The binder covers a mostly helical surface of the transcription antitermination protein NusB from unclassified Gammaproteobacteria, where aromatic side chains lie among polar and charged ones. The binder is a nanobody of 112 residues.

Target sequence: MKPIMRHKARFHALQALYQVLFTQDIAETVIVQHVDEINPDKVDVEYFRKLTVGILNDPAQLDEKFKPFLTRALSELTPIEHCVLRLATYELLYCSEVPYKVVINEALELNKAFGAQEGFKFVNGVLDKVAKQLRASELIDQGK

Starting nanobody: EVQLVESGGGLVQAGGSLRLSCVASGILDSNSALAWYRQPPGNERDWVATIFMPLQRYADSVKGRFTVSRDNAKNTLYLQMNSLEPEDTATYYCWDFFDHIWGQGTLVTVSS

In silico complex, binder last:
Amino acid sequence: MKPIMRHKARFHALQALYQVLFTQDIAETVIVQHVDEINPDKVDVEYFRKLTVGILNDPAQLDEKFKPFLTRALSELTPIEHCVLRLATYELLYCSEVPYKVVINEALELNKAFGAQEGFKFVNGVLDKVAKQLRASELIDQGK
Amino acid sequence: EVQLVESGGGLVQAGGSLRLSCVASGILDSNSALAWYRQPPGNERDWVATIFMPLQRYADSVKGRFTVSRDNAKNTLYLQMNSLEPEDTATYYCWDFFDHIWGQGTLVTVSS
């Protein structure tokens, strides 16, 4: 699927994750609502489903992967930073077809759009460390 | 292909108000993230506000004075600017994070 279609799928996924986190809406209902609004000619609906279902199945598992690299408490993350970190960590773990540099760049775009202007440096620093742990073979092959 | 066109800029006295519009010439995704940026004379573009429903976010320098909104039926993004200050003088641009598109810009000049 074209990278721009996955880019748009990530924006939809972030919106769905945020909605579930800060409303009492049922995850399955939120996912269906977003699928109904998605244009499948412009947005990768299957990638949207993979991200949302995968992340919401066990968000705490994802938190455990990036938590050691935080310079502040997990509870001090903004809601958007938290969702972006979960999304990017999921991609690093389970979306090996997406290069780690793309995962990090897309996460920074999401955070710039919806977070504090300075938050992208924090997110970049955390994800660089997560990628070193989760994508070690990819880093060796590309970085020498 | 989507194109963005800003309007509503002009000369206004300090303390005054303006409303900027950004009209899209194509179909915008109702879930797209849209933003206003501004470029003061001789400076870089600075983020002003973003709307990604239901979220609205503002730079600290404009919080409480500016309001971003969107009318999907009209494919239009708005920026209501109140209590304008000379430091708000800039060219204002709209940006679509979804399609990576900038508008052409509209000049706002705030006189003291």

All structures and binding outcomes here are computed predictions, not measurements. Residues are numbered sequentially along each chain, without an antibody scheme. Every mutation is in the binder, and each variant is built on and compared with the incumbent, the best design so far.

## Variant 1: Asn31Arg

Asn31, in CDR1, rests against target His12 and Gln15 and hydrogen-bonds to target Glu37. Arginine here is predicted to strengthen binding, and the variant becomes the incumbent.

Arg31 keeps the packing and extends it to target His34, hydrogen-bonds to target Gln15 and Gln19, and forms a salt bridge with Glu37. Elsewhere, binder Ser30 gains a hydrogen bond to that glutamate, while binder Thr50 loses one to the backbone of target Ala113. The long, positively charged side chain probably suits this polar patch because it reaches partners that asparagine cannot.

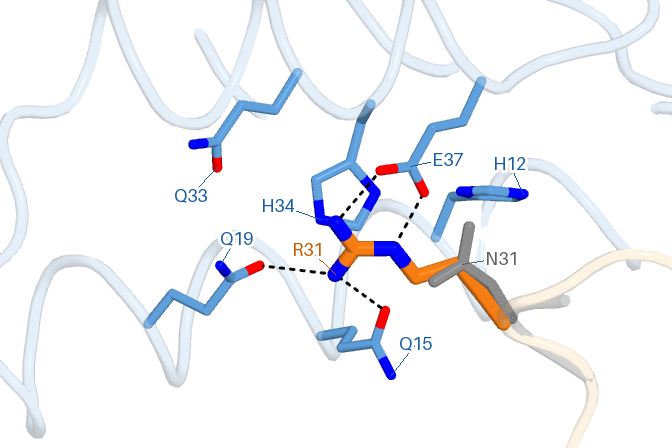
Asn31Arg near target Gln15, Gln19 and Glu37, with the old side chain gray, the new one orange and target residues blue. Each close-up shows one of several predicted models, with close polar atoms joined by dashes; a bond that most other predictions lack is treated as absent in the text.

## Variant 2: Phe98Met + His100Ile

In CDR3, Phe98 lies against target Lys8, Phe11 and His12, while His100 contacts target His7 and hydrogen-bonds to target Glu109. The variant ranks far higher, and both mutations are carried forward.

Met98 keeps the same partners. Ile100 gives up the hydrogen bond but touches target Ile4 as well as His7. A better nonpolar fit along this helix may explain the gain, though neither mutation is tested alone.

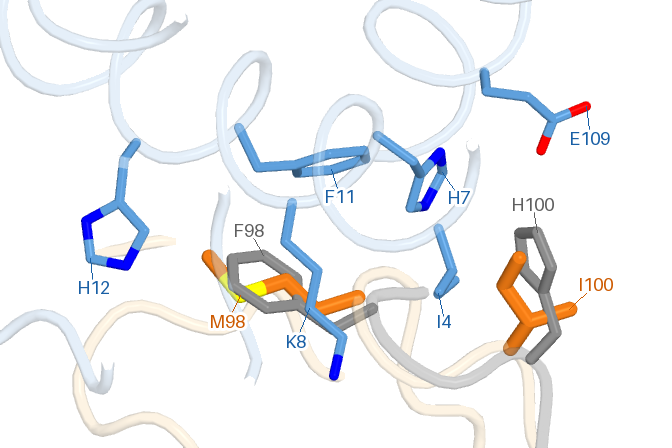
Phe98Met + His100Ile beside target Ile4, His7, Lys8, Phe11 and His12.

## Variant 3: Arg31Tyr + Asp99Lys

Both original residues form salt bridges, Arg31 with target Glu37 and Asp99, in CDR3, with target Lys8. Replacing them is predicted to weaken binding greatly, so the incumbent stays.

No reliable complex emerges. Tyrosine lacks arginine's charge, and Lys99 would face another lysine, so either mutation could be responsible.

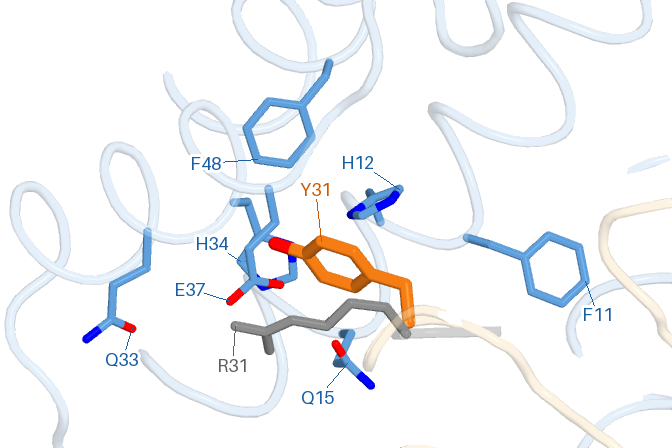
Arg31Tyr, laid onto the earlier design's pose, near target His12, Gln15, His34 and Glu37.

## Variant 4: Met53Val + Phe97Ile

Met53, in CDR2, hydrogen-bonds through its backbone to target Gln15. Phe97, in CDR3, does likewise to target His7 and sits against target Phe11, Lys112 and Ala113. This pair ranks far lower and is dropped.

Its placement on the target is uncertain. Isoleucine may fill the aromatic ring's space poorly, although the valine could also contribute.

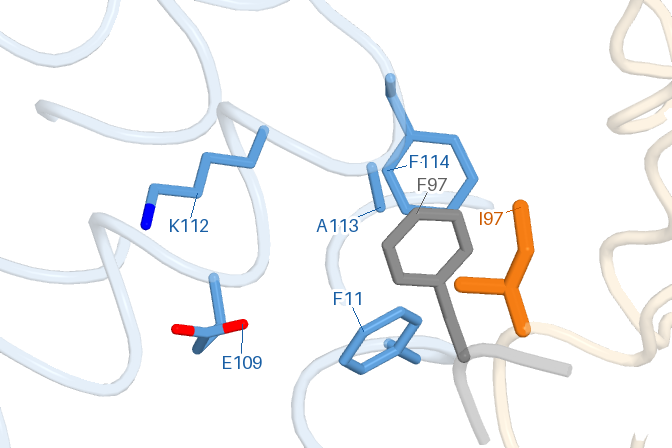
Phe97Ile among target Phe11, Lys112 and Ala113.

## Variant 5: Ala33Trp + Met53Gln

Ala33, in CDR1, touches target Phe11, and Met53 makes its backbone bond to target Gln15. Predicted binding is much weaker, and neither mutation is kept.

Gln53 preserves the bond, and Trp33 adds target Leu14, Ala113 and Phe114 as neighbors. Binder Phe52 gains contact with target Tyr18, but binder Leu55 loses target Ile80 and Phe114. The bulky tryptophan may displace CDR2, a reminder that added contacts need not mean a better fit.

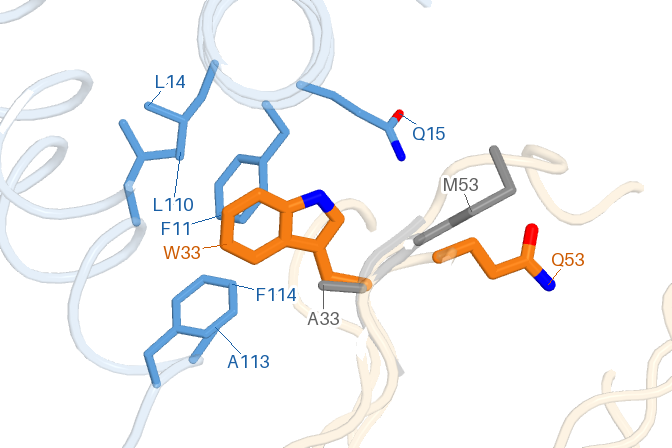
Ala33Trp + Met53Gln near target Phe11, Leu14, Gln15 and Phe114.

## Variant 6: Asp29Ile + Ala33Tyr

Asp29, in CDR1, hydrogen-bonds to target His12, while Ala33 meets target Phe11. The variant ranks far below the incumbent and is set aside.

There is no dependable structure to inspect. Isoleucine's side chain cannot hydrogen-bond, and tyrosine may crowd the space that alanine occupies.

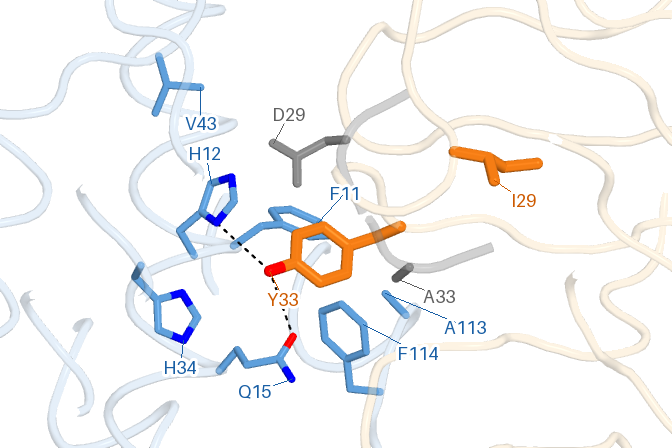
Asp29Ile + Ala33Tyr near target Phe11, His12 and Gln15.

## Variant 7: Met53Phe + Leu55Met

In CDR2, the Met53 backbone bonds to target Gln15, and Leu55 lies on a hydrophobic patch of target Tyr18, Ile80 and Phe114. Together the mutations are predicted to strengthen binding, giving a new incumbent.

Both new residues keep their predecessors' partners, and binder framework residue Trp47 gains contact with target Phe114. Flexible methionine may settle better into the patch, but such similar contacts neither explain the gain clearly nor show which mutation supplies it.

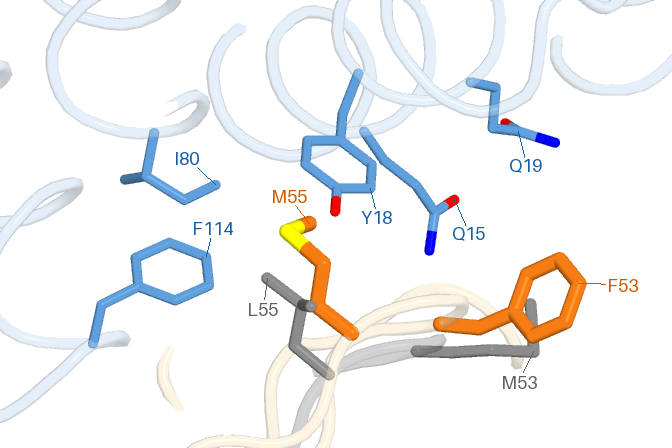
Met53Phe + Leu55Met beside target Gln15, Tyr18, Ile80 and Phe114.

## Variant 8: Pro54Tyr + Phe97Trp

Pro54, in CDR2, touches target Tyr18, and Phe97 lies against target Phe11, Lys112 and Ala113. With both enlarged, the design ranks far lower and is discarded.

The binding geometry is unresolved. Losing proline's rigidity could alter CDR2, and tryptophan may be the wrong shape for the phenylalanine site.

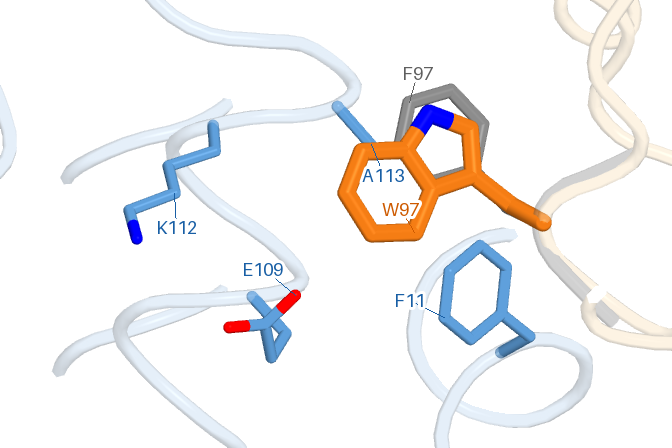
Phe97Trp among target Phe11, Glu109, Lys112 and Ala113.

## Variant 9: Thr50Tyr + Met98Ile

In the incumbent, Thr50 of CDR2 touches target Ala113 and again hydrogen-bonds to its backbone. Met98 contacts target Lys8, Phe11 and His12. A large loss of binding is predicted, leaving the incumbent in place.

The variant cannot be positioned reliably. Tyrosine may be too large to reproduce threonine's close approach, and branched isoleucine may follow the helix less well than methionine.

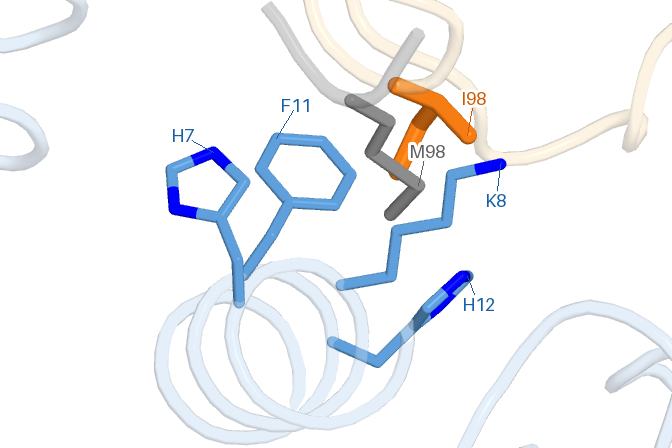
Met98Ile beside target His7, Lys8, Phe11 and His12.

## Variant 10: Asp29Ser + Arg57Glu

Asp29 bonds to target His12, and Arg57, in CDR2, leans on target Phe114. This combination ranks lower and is not retained.

Glu57 still touches Phe114, but Ser29 has no stable partner, and binder Met98 loses target Lys8. The missing hydrogen bond is a plausible cause, though its effect cannot be separated from the charge reversal at position 57.

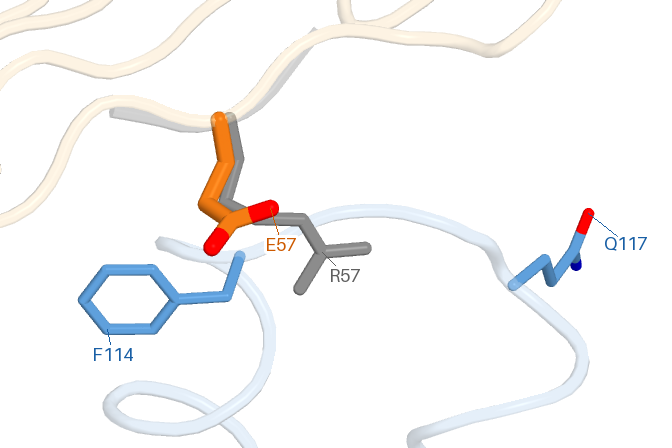
Arg57Glu near target Phe114 and Gln117.

## Variant 11: Arg31Gly + Arg57Glu

Arg31 engages target His12, Gln15, Gln19, His34 and Glu37, while Arg57 contacts target Phe114. Removing both arginines is predicted to weaken binding sharply, and the incumbent stands.

Glu57 again keeps its contact, whereas Gly31 only grazes His12 and Gln15. The fall exceeds that of variant 10, which shares Arg57Glu, pointing to the lost polar network at position 31.

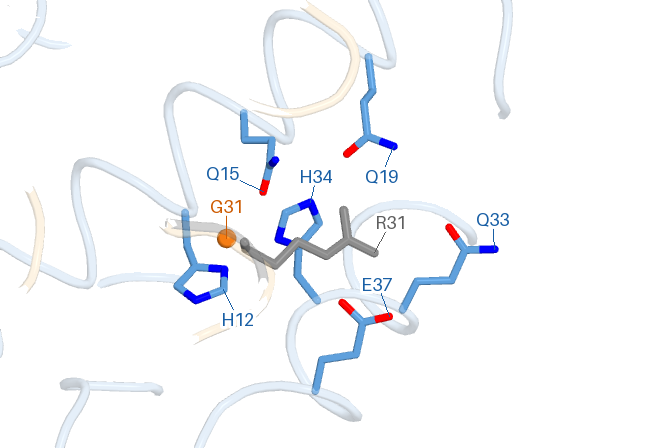
Arg31Gly near target His12, Gln15, Gln19 and Glu37.

## Variant 12: Arg31Ser + Asp99Gln

Neutral polar residues replace Arg31 and Asp99, the salt-bridge partners of target Glu37 and Lys8. The result ranks far lower and is rejected.

No trustworthy pose is obtained. Unlike variant 3, this one introduces no repulsive charge, suggesting that losing the original interactions is costly in itself.

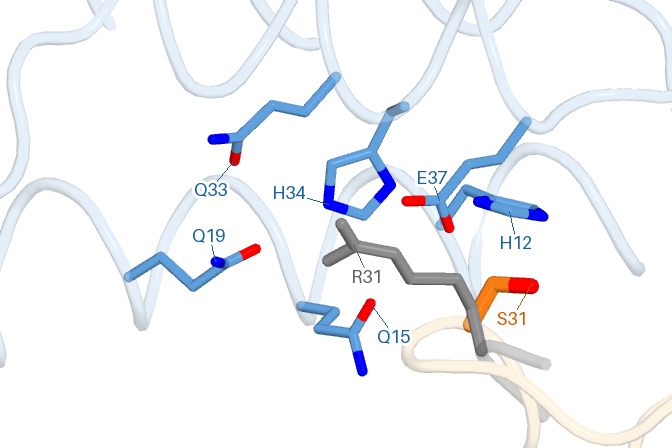
Arg31Ser, laid onto the earlier design's pose, near target Gln15, Gln19 and Glu37.

## Variant 13: Ala33Met + Phe97Leu

Ala33 and Phe97 both touch target Phe11, with Phe97 also reaching target Lys112 and Ala113. Binding is expected to weaken greatly, so neither change survives.

The new contacts are uncertain. Adding bulk at one position while removing a ring at the other may spoil the fit around Phe11.

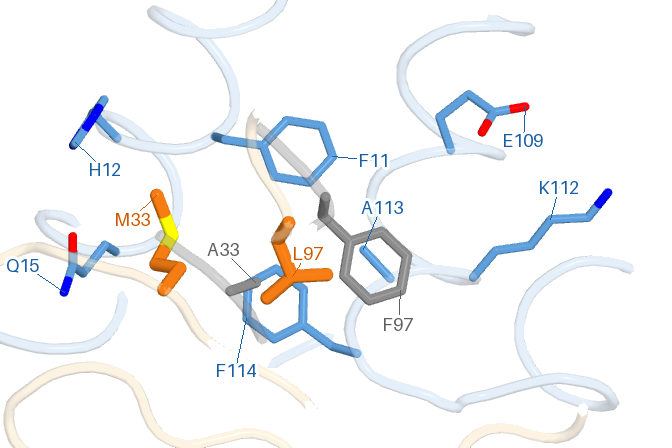
Ala33Met + Phe97Leu near target Phe11, Lys112 and Ala113.

## Variant 14: Asp29Gly + Asp99Glu

Asp29 hydrogen-bonds to target His12, and Asp99 pairs with target Lys8. The variant ranks lower, and the incumbent is unchanged.

Glu99 preserves the salt bridge, but Gly29 makes no lasting contact. Binder Phe52 loses target Leu14, and binder Met98 loses Lys8. The resemblance to variant 10 suggests that Asp29 helps seat the neighboring loops.

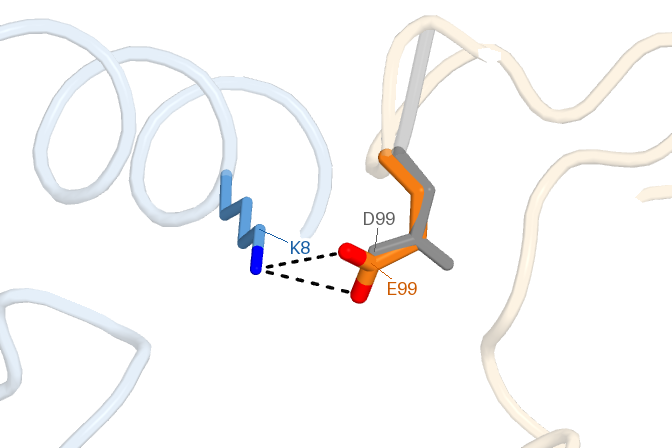
Asp99Glu beside target Lys8.

## Variant 15: Ser30Asp + Tyr58Ile

Ser30, in CDR1, only brushes target Glu37, and Tyr58, in CDR2, has no consistent target contact. The mutations are predicted to weaken binding greatly and are dropped.

Asp30 lightly touches target Gln15, and Ile58 remains unengaged. Hydrogen bonds from binder Asp29 to target His12 and from binder Arg31 to target Gln19 disappear, while binder Trp47 shifts from target Phe114 to Gln117. A negative charge near Glu37 may disturb CDR1, or Tyr58 may support the binder's own structure.

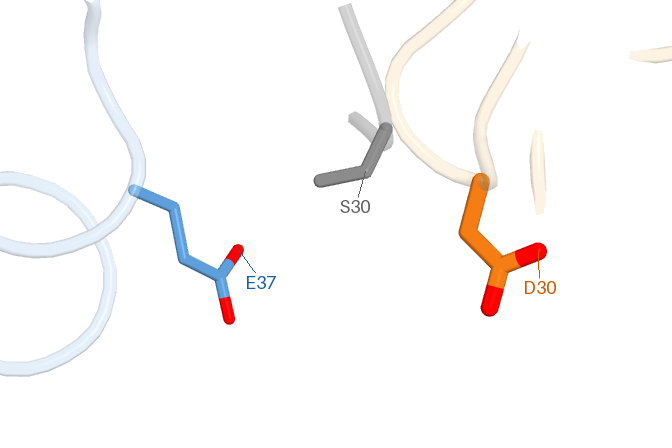
Ser30Asp beside target Glu37.

## Variant 16: Met55Arg + Phe97Met

Met55 covers target Tyr18, Ile80 and Phe114, and Phe97 meets target Phe11, Lys112 and Ala113. This variant ranks far lower and is not adopted.

Its pose is too uncertain to interpret. Arginine would bring charge into a hydrophobic patch, and methionine lacks phenylalanine's flat face.

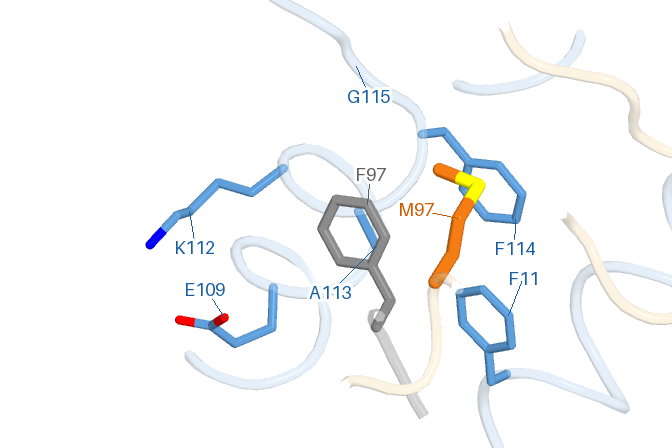
Phe97Met among target Phe11, Lys112 and Ala113.

## Variant 17: Arg57Tyr + Phe97Trp

Arg57 touches target Phe114, while Phe97 contacts target Phe11, Lys112 and Ala113 and bonds through its backbone to target His7. Predicted binding falls steeply, and the incumbent remains.

Those contacts persist, with Tyr57 adding target Gly115 and Trp97 adding target Glu109. Binder Asp29 gains packing against target His12, but binder Thr50 loses its packing against Ala113. The larger ring may distort the local fit, although the contacts do not clearly account for so large a loss.

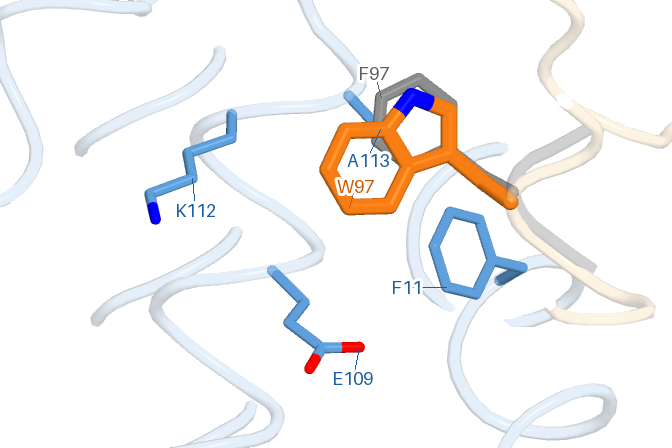
Phe97Trp beside target Phe11, Glu109, Lys112 and Ala113.

## The resulting design and its interface

The best design overall is variant 7, which carries Asn31Arg + Met53Phe + Leu55Met + Phe98Met + His100Ile. It ranks far higher than the start, and its interface is predicted with confidence.

Final sequence: EVQLVESGGGLVQAGGSLRLSCVASGILDSRSALAWYRQPPGNERDWVATIFFPMQRYADSVKGRFTVSRDNAKNTLYLQMNSLEPEDTATYYCWDFMDIIWGQGTLVTVSS

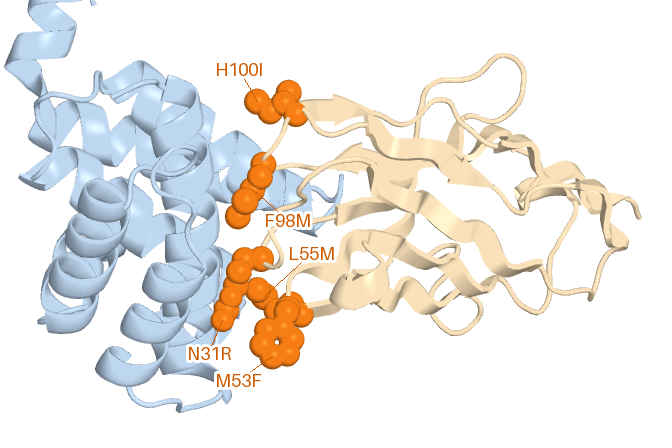
The whole final complex, with the target pale blue, the binder pale orange and side chains that differ from the start as orange spheres.

On the polar side of this site, the predictions favor arginine at binder position 31, facing target Gln15, Gln19, His34 and Glu37. This is the only preference isolated by a single mutation. The paired mutations suggest keeping binder Asp29 for target His12 and an acidic residue at binder position 99 for target Lys8.

Around target Phe11, the favored binder has a small Ala33, an aromatic Phe97 and a flexible Met98, with nonpolar Ile100 reaching target Ile4. In CDR2, Phe53 with Met55 is preferred, the methionine covering target Tyr18, Ile80 and Phe114. Binder Thr50, Pro54 and the unmutated Phe52 supply further packing.

The predictions disfavor designs that remove the salt bridges, enlarge binder position 33, or replace Phe97, even with another hydrophobic residue. More tentatively, they argue against an acid at binder position 30 or a positive charge at 55.